Interviewer: The target is a general stress protein from Bacillaceae: MNIQQLQSQKDFEQALETNEQFFLLKHSLTCPISSTAKQAYERFAETTRTPTYILHVQEARDLSQQIANSHDVKHESPQILQFKDHEVVWHTSHWNITPDSLERADDQS

The starting binder is a nanobody, numbered sequentially along its chain: QVQLQESGGGLVQPGGSLRLSCAASGSTSSIYGMGWYRQPPGKQREWVATISLAGTAYYADSVKGRFAISRDNAKNTVYLQMNDLKPEDTAVYYCNAESYDYESWGQGTQVTVSS

Here is the predicted structure of the unmutated complex.
């Protein structure tokens, strides 16, 4: 369990500078399927060597919006983004967030 | 599209109360959460409270114990009861609605807490 929380643009920029690649989960407190997606992400985080991050959409609404705009990836909730060399190279959302899809994205990088 | 209309703002003395309302109309069937944000003068917009379809409420630390969020699902309306208001609560309050692939914002209602 070493999922790290991003709260601000500064946190996100530090994640980009520190890591050649990482995963980010956009998690909503109120979205009905977010807890299932978060559980899948937590299980993935236990086995991957790739850094894993989370933002809480309510607390970090501006950051979530800025990531969507800056990388031209439509905001969805829940949503996973994979960053590599400062760019989004893969993303998925909703019921497609599974241990298998995360492991496949991790292996393809 | 979803349209959100806030009401209930106004001028109130410190220690007073206000109740904000936000009615959602349009394509409301995909909304799973609604909430309130506020933008104090000269500051960034900040989260205040959020409520799920099931009625579970979440609050920012700065308003816990003073504000209460509730909803009427039949009317697609969310309410923010603001008690023990302080000058620091002065802001434009925005209603927000959340769907799986978009979010909607109201135009805001001014709350001013001043003696």
């Amino acid at each position: 369990m070493n999922i790290q929380q991003l709260q601000s643009q500064k946190d996100f920029e530090q994640a980009l500078e520190t890591n050649e690649q990482f995963f980010l989960l956009k998690h909503s407190l109120t979205c009905p399927i977010s807890s299932t997606a978060k559980q899948a992400y937590e299980r993935f985080a236990e086995t991957t060597r790739t850094p894993t991050y989370i933002l809480h959409v309510q607390e970090a609404r501006d950051l979530s919006q800025q990531i969507a705009n800056s990388h031209d990836v439509k905001h969805e909730s829940p949503q996973i983004l994979q960053f590599k060399d400062h760019e989004v190279v893969w993303h998925t959302s909703h019921w497609n967030i599974t241990p298998d899809s995360l492991e496949r994205a991790d292996d393809q990088s | 599209q979803v349209q959100l209309q806030e009401s209930g703002g106004g001028l109130v003395q410190p220690g007073g109360s206000l109740r904000l309302s936000c009615a959602a109309s349009g394509s409301t069937s995909s909304i799973y959460g609604m909430g309130w944000y506020r933008q104090p003068p000269g500051k960034q917009r900040e989260w205040v409270a959020t409520i799920s379809l099931a009625g579970t409420a979440y609050y920012a630390d700065s308003v816990k114990g003073r504000f209460a969020i509730s909803r009427d699902n039949a009317k697609n309306t969310v309410y923010l009861q603001m008690n023990d208001l302080k000058p620091e609560d002065t802001a434009v309050y925005y209603c927000n609605a959340e769907s799986y692939d978009y979010e909607s914002w109201g135009q805001g209602t001014q709350v001013t807490v001043s003696s």

Designer: The structures are computed, so every effect on binding is a prediction rather than a measurement.

Interviewer: The first candidate is D101K. In the binder's CDR3, D101 forms a salt bridge with the target's K74. Does predicted affinity go up or down?

Designer: Neither, it seems, so the starting design remains the incumbent. The lysine only grazes the target's K74, E76 and H94. Since reversing the charge is tolerated, that salt bridge probably contributes little.

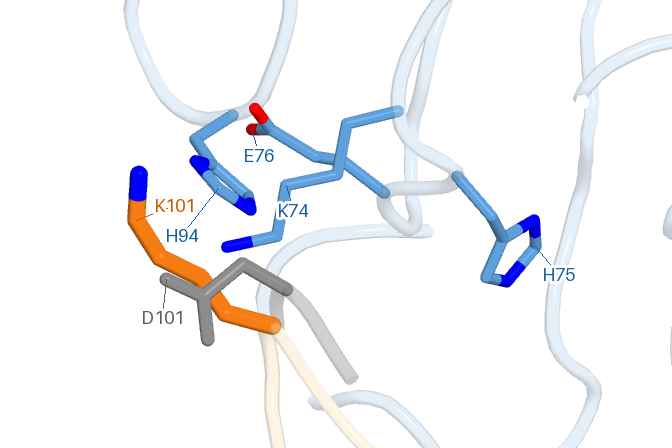
D101K near target K74, H75, E76 and H94, with the old side chain gray, the new one orange and target residues blue. Throughout, dashed lines are the polar contacts of just the one model drawn; the text goes by what most predictions agree on, which may be fewer bonds.

Interviewer: True or false: D101E, which lengthens that same acid, strengthens binding.

Designer: False; predicted binding is essentially unchanged, and the incumbent stays. The glutamate loses the bridge and just brushes the target's H75, again suggesting the bridge is dispensable.

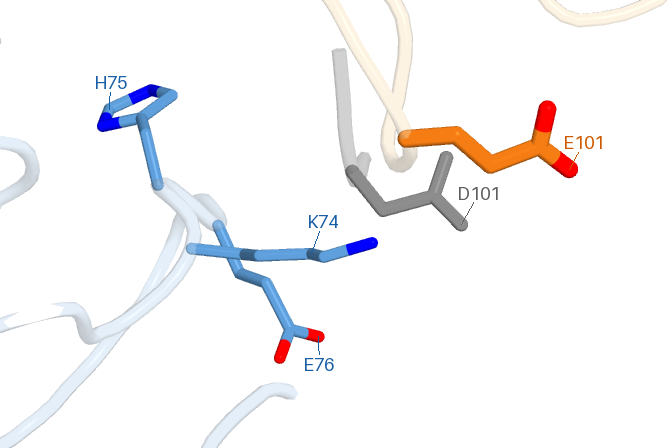
D101E beside target K74, H75 and E76.

Interviewer: Y100, also in CDR3, rests against the target's C31, P32, I33 and H94, and its backbone hydrogen-bonds to S77 and H94. What would you anticipate from Y100I?

Designer: Essentially no predicted change, so it isn't adopted. Of those contacts, isoleucine retains only the packing against H94. The model doesn't explain why losing so much costs so little.

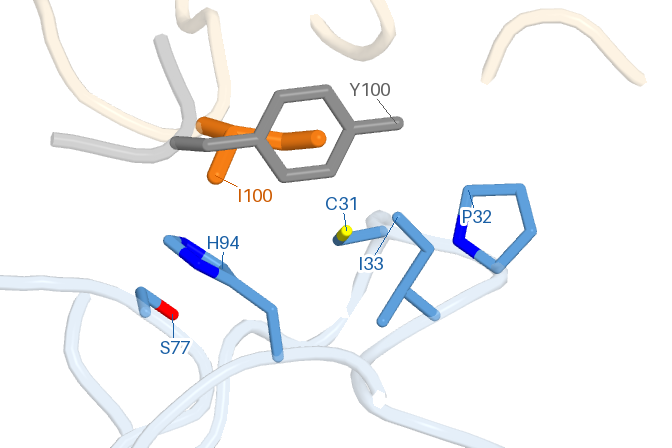
Y100I among target C31, P32, I33, S77 and H94.

Interviewer: G33 in CDR1 lightly touches the target's T30, while T50 in CDR2 leans on the target's T30 and Q58. Is G33N/T50I likely to gain or lose affinity?

Designer: It is predicted to lose a great deal, and is dropped. No reliable bound arrangement emerges. Both side chains grow near T30, so crowding is plausible, but I can't separate their effects.

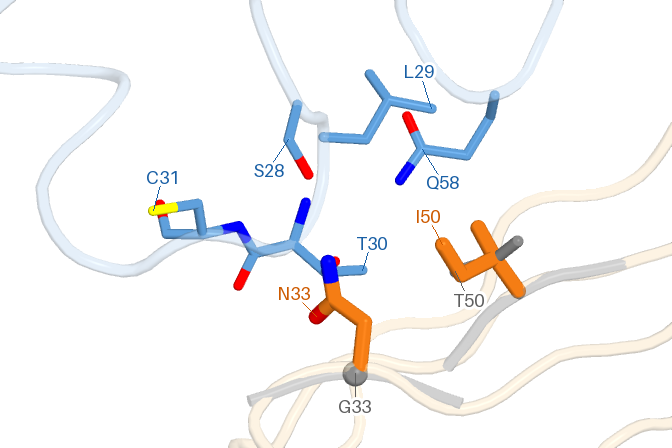
G33N/T50I laid onto the incumbent's pose, near target T30 and Q58.

Interviewer: Rank G33Y, changing only that glycine, against the incumbent.

Designer: The incumbent is predicted to bind far more strongly. Again the binder finds no convincing placement, and here position 33 alone is responsible. Glycine has no side chain, and there is probably no room for a ring beside the target's T30.

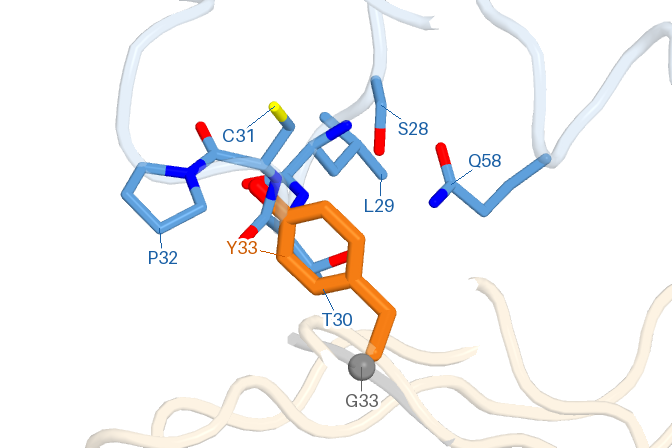
G33Y laid onto the incumbent's pose, near target S28 through P32 and Q58.

Interviewer: L53 in CDR2 makes no lasting target contact. E103 in CDR3 lies against the target's R61, salt-bridges it and hydrogen-bonds to Q65. What is the net effect of L53S/E103D?

Designer: None is predicted, so the incumbent stands. The serine stays clear of the target. The aspartate gives up Q65 but holds R61, which suggests the charge matters more than the reach.

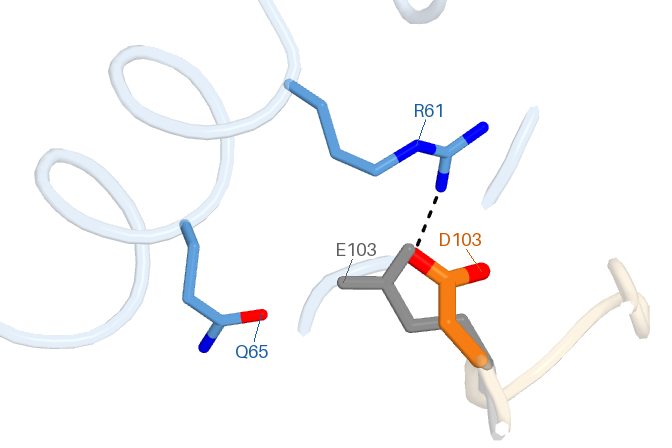
E103D beside target R61 and Q65.

Interviewer: Y32 in CDR1 covers the target's T30, C31 and P32 and hydrogen-bonds to S77; D101 still pairs with K74. Does Y32F/D101S push affinity up or down?

Designer: Up, by prediction, making it the new incumbent. Phenylalanine keeps the ring contacts and now nestles against S77. The serine hydrogen-bonds to the target's E76, and the binder's E98 gains a bond to target S28. A neutral residue may suit the mixed charges of K74 and E76, but either mutation could be responsible.

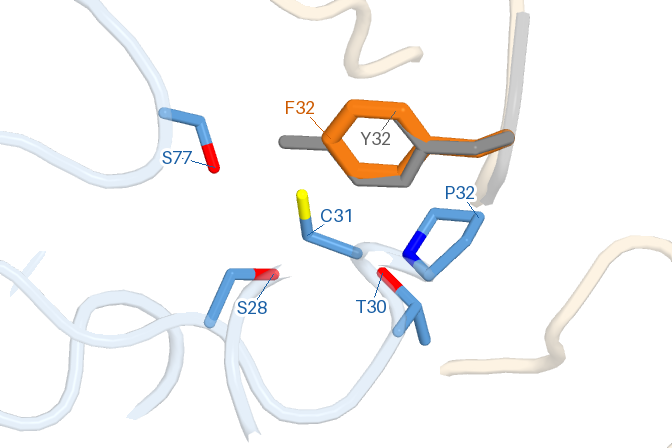
Y32F against target S28, T30, C31, P32 and S77.

Interviewer: The binder's G33 grazes target T30, and its S99 grazes S77. In CDR2, S52 sits against T30, and Y58 against target L29 and T30. True or false: G33K/S52A/Y58Q/S99N strengthens binding.

Designer: False; predicted binding gets much weaker, and we discard it. The complex has no dependable model. Bulk at position 33 is the natural suspect after G33Y, though removing the Y58 ring could also hurt.

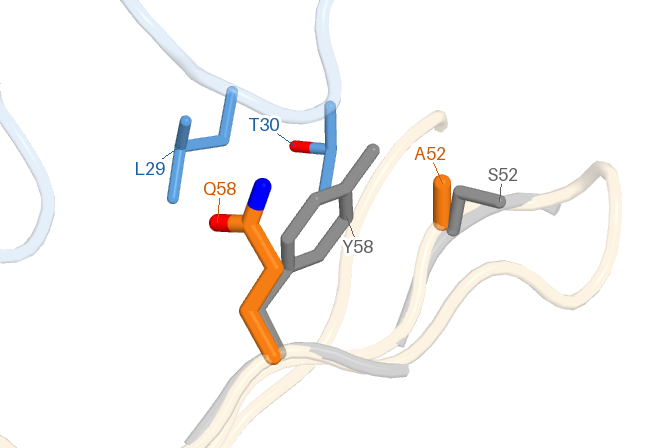
Y58Q and S52A laid onto the incumbent's pose, beside target L29 and T30.

Interviewer: E98 in CDR3 hydrogen-bonds to the target's S28 and Q58, and both rests on and salt-bridges R61. What would you expect of E98D?

Designer: A predicted improvement, and it becomes the incumbent. Aspartate keeps only the salt bridge, while the binder's E103 settles against target Q65. A shorter acid may hold R61 with less flexibility to surrender, though the contacts alone don't account for the gain.

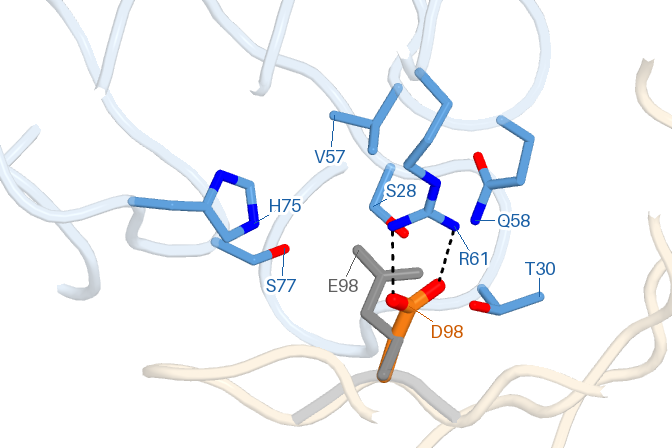
E98D with target R61 and nearby S28, T30 and Q58.

Interviewer: F32 lies across the target's T30, C31, P32 and S77, and I51 in CDR2 skims T30. Would F32Y/I51V gain or lose affinity?

Designer: The prediction is a large loss, so we keep the incumbent. Valine still skims T30, while tyrosine loses S77 without recovering its earlier hydrogen bond. The hydroxyl may fit poorly now, but such modest changes don't explain the size of the drop, and I51V could share the blame.

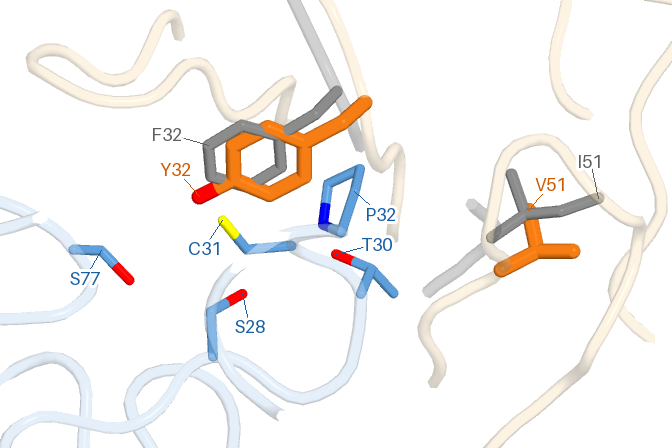
F32Y/I51V, with target S28, T30, C31, P32 and S77.

Interviewer: E103 bridges to the target's R61, hydrogen-bonds to Q65 and presses against both. Which binds more strongly, E103N or the incumbent?

Designer: The incumbent, by a wide predicted margin. Asparagine hardly reaches R61, and the binder's framework R45 loses its hydrogen bond to Q65. The similarly sized aspartate was tolerated earlier, so the missing negative charge is the likely cause.

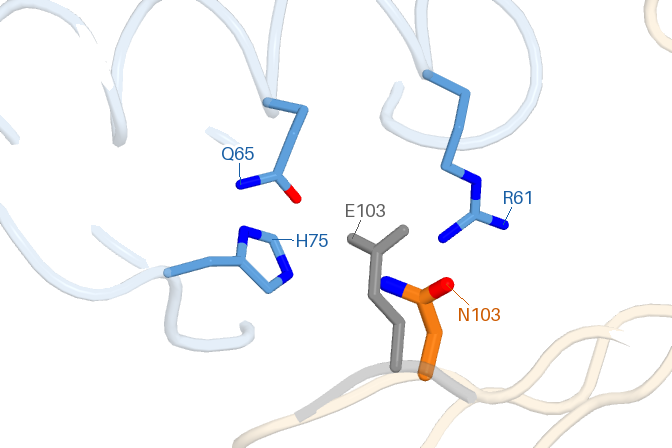
E103N near target R61, Q65 and H75.

Interviewer: Consider F32Y/L53T/D98E/Y100H. The rings of F32 and Y100 both meet the target's C31 and P32, D98 pairs with R61, and L53 has no steady partner. What is the net effect?

Designer: A large predicted loss, so none of it carries forward. Histidine retains the target's I33, H94 and S77 but leaves C31 and P32. Tyrosine bonds to S77, glutamate adds bonds to T30 and Q58, and threonine stays uninvolved. Extra hydrogen bonds evidently guarantee nothing. Undoing E98D and thinning the cover over P32 may both contribute.

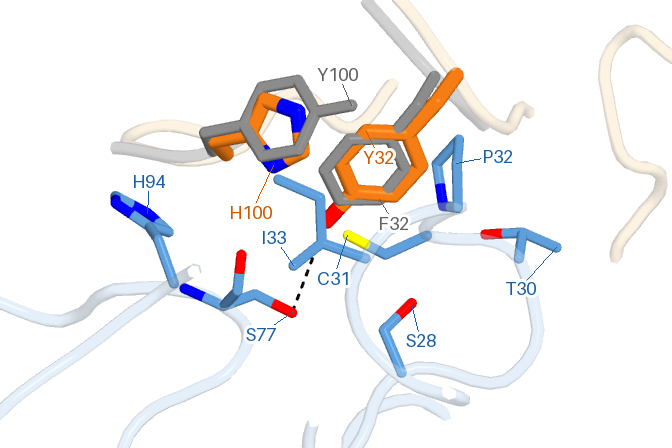
Y100H and F32Y around target C31, P32, I33, S77 and H94.

Interviewer: The binder's S29, in CDR1, and L53 lack steady contacts, F32 covers target T30 through P32, and S101 bonds to E76. Does S29F/F32Y/L53I/S101D move affinity up or down?

Designer: Sharply down in the prediction, leaving the incumbent in place. Aspartate regains target K74, isoleucine brushes T30 and the new phenylalanine finds no partner. Tyrosine 32 loses its hold altogether, and the binder's Y100 slips off P32. Disturbing that patch probably outweighs the restored salt bridge, though no single mutation can be blamed.

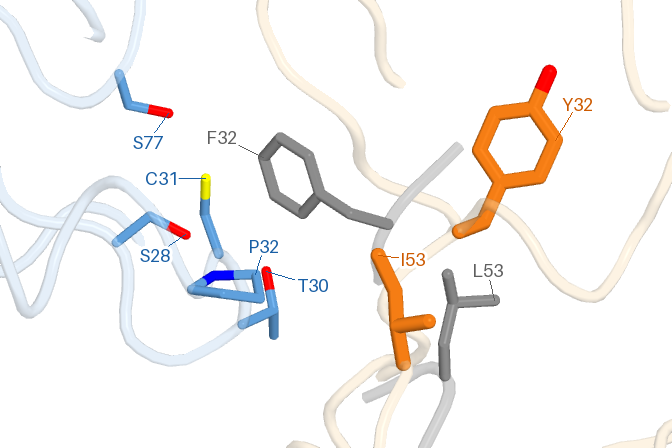
F32Y and L53I, with target S28, T30, C31, P32 and S77.

Interviewer: T50 touches the target's T30 and Q58, S52 touches T30, S101 bonds to E76, and Y102 in CDR3 makes no steady contact. True or false: T50S/S52D/S101W/Y102F strengthens binding.

Designer: True, predicted binding improves, and this is the new incumbent. Tryptophan lies against the target's H94, and its backbone hydrogen-bonds to K74. Aspartate keeps the T30 contact, serine only skims T30 and Q58, and phenylalanine brushes H75. Burying a broad ring against histidine is an appealing explanation, but the credit belongs to the set.

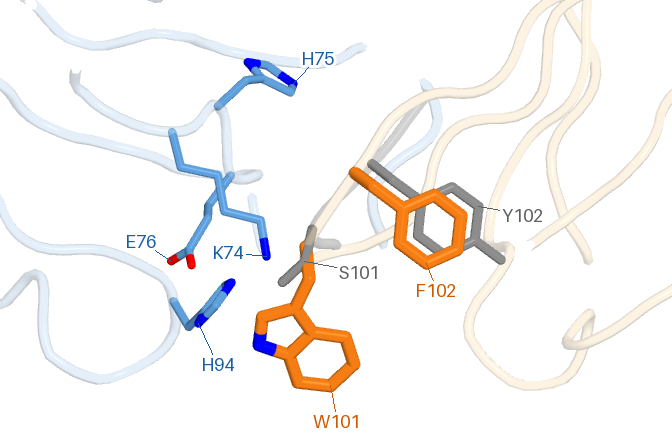
S101W and Y102F near target K74, H75, E76 and H94.

Interviewer: F32 still spans the target's T30, C31, P32 and S77. What would you anticipate from F32L?

Designer: A steep predicted decline, so phenylalanine stays. Leucine reaches only C31 and P32. The binder's Y100 also loses P32, and W101 loses its bond to K74. The flat ring seems to fill this site and support CDR3 in a way that a branched side chain cannot.

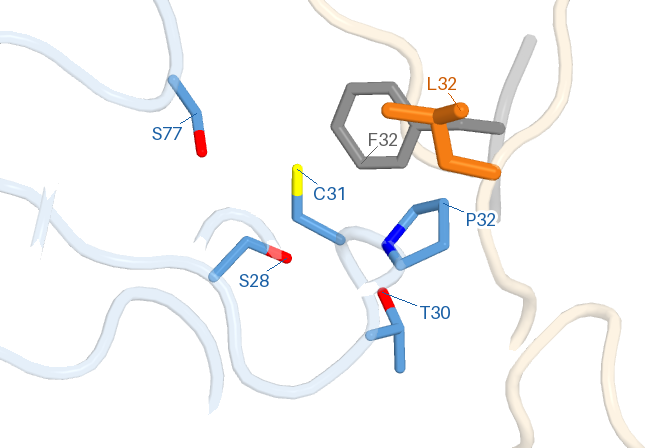
F32L against target S28, T30, C31, P32 and S77.

Interviewer: Assess G33S, at the glycine that grazes the target's T30. Gain or loss?

Designer: Likely neither; predicted affinity holds, and the incumbent keeps its glycine. Serine fits against T30 and hydrogen-bonds to it, but the binder's Y58 loses its contacts with target L29. There seems to be room for a very small side chain, with gains and losses perhaps cancelling.

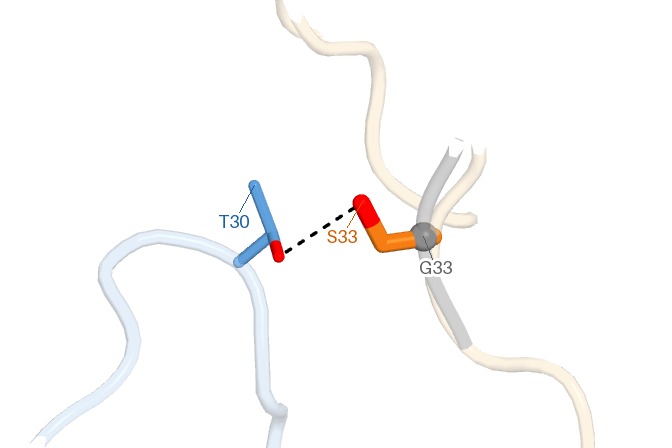
G33S beside target T30.

Interviewer: Y100 contacts the target's C31, P32, I33 and H94, with backbone bonds to S77 and H94. How does Y100T rank against the incumbent?

Designer: The incumbent is predicted to be stronger. Threonine preserves the backbone bonds and the H94 contact but abandons C31, P32 and I33. Isoleucine lost those too without penalty in the starting design, so either threonine's smaller, more polar side chain suits the site less, or the ring matters more in this background.

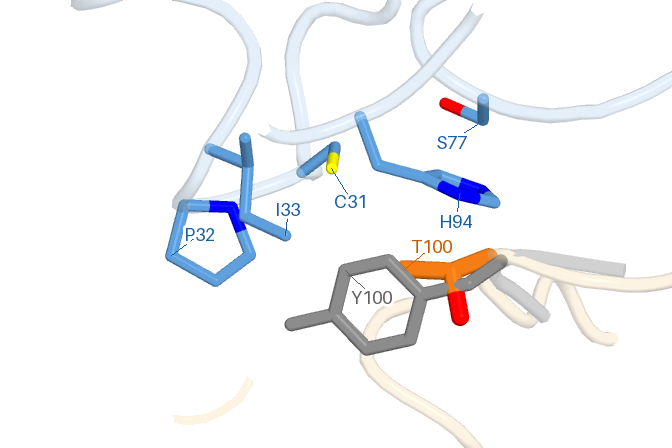
Y100T among target C31, P32, I33, S77 and H94.

Interviewer: E103 keeps its salt bridge to the target's R61 and its hold on Q65. What is the net effect of E103S?

Designer: A predicted loss, so glutamate stays. Serine hydrogen-bonds to R61 but gives up the charge pairing and Q65. As with asparagine, a neutral polar group appears a poor substitute for an acid.

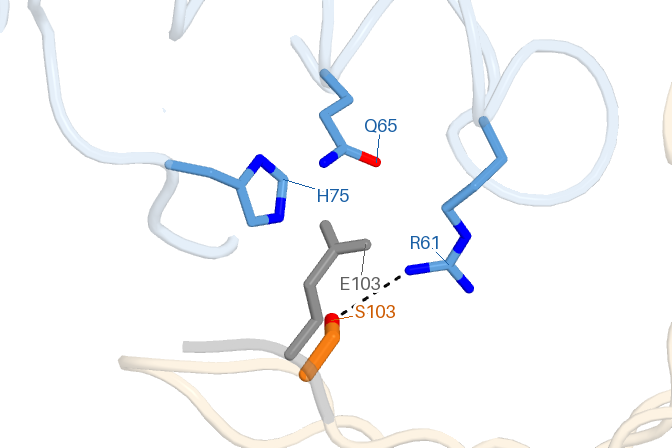
E103S near target R61, Q65 and H75.

Interviewer: Which design comes out best overall?

Designer: The one carrying Y32F/T50S/S52D/E98D/D101W/Y102F. It is predicted to bind far better than the start, with a confidently modelled interface: QVQLQESGGGLVQPGGSLRLSCAASGSTSSIFGMGWYRQPPGKQREWVASIDLAGTAYYADSVKGRFAISRDNAKNTVYLQMNDLKPEDTAVYYCNADSYWFESWGQGTQVTVSS

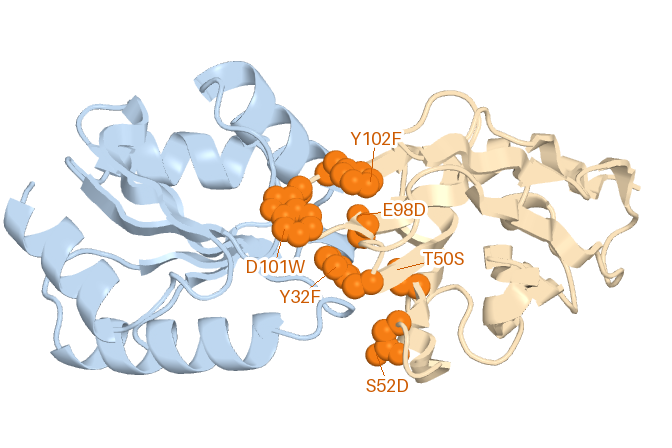
The final complex, target pale blue and binder pale orange, with side chains that differ from the start as orange spheres.

Interviewer: So what does this target want from a binder?

Designer: The predictions favor aromatic cover over the target's loop around P32: phenylalanine at binder position 32 and tyrosine at 100, whose backbone also bonds to S77 and H94. They favor acids facing the target's R61, with aspartate at 98 and a retained negative charge at 103.

Position 101 needs no salt bridge, and tryptophan against H94 belongs to the best combination, as do S50, D52 and F102, though none was tested alone. The binder's Y58 and framework Y37, R45, W47 and W105 complete the modelled interface, from target L29 to the helix bearing Q58 and R61, but their individual worth is unknown.

The predictions argue against anything larger than serine at binder position 33, leucine at 32, threonine at 100 and neutral residues at 103. Every candidate restoring tyrosine at 32 also fared badly, although always alongside other mutations.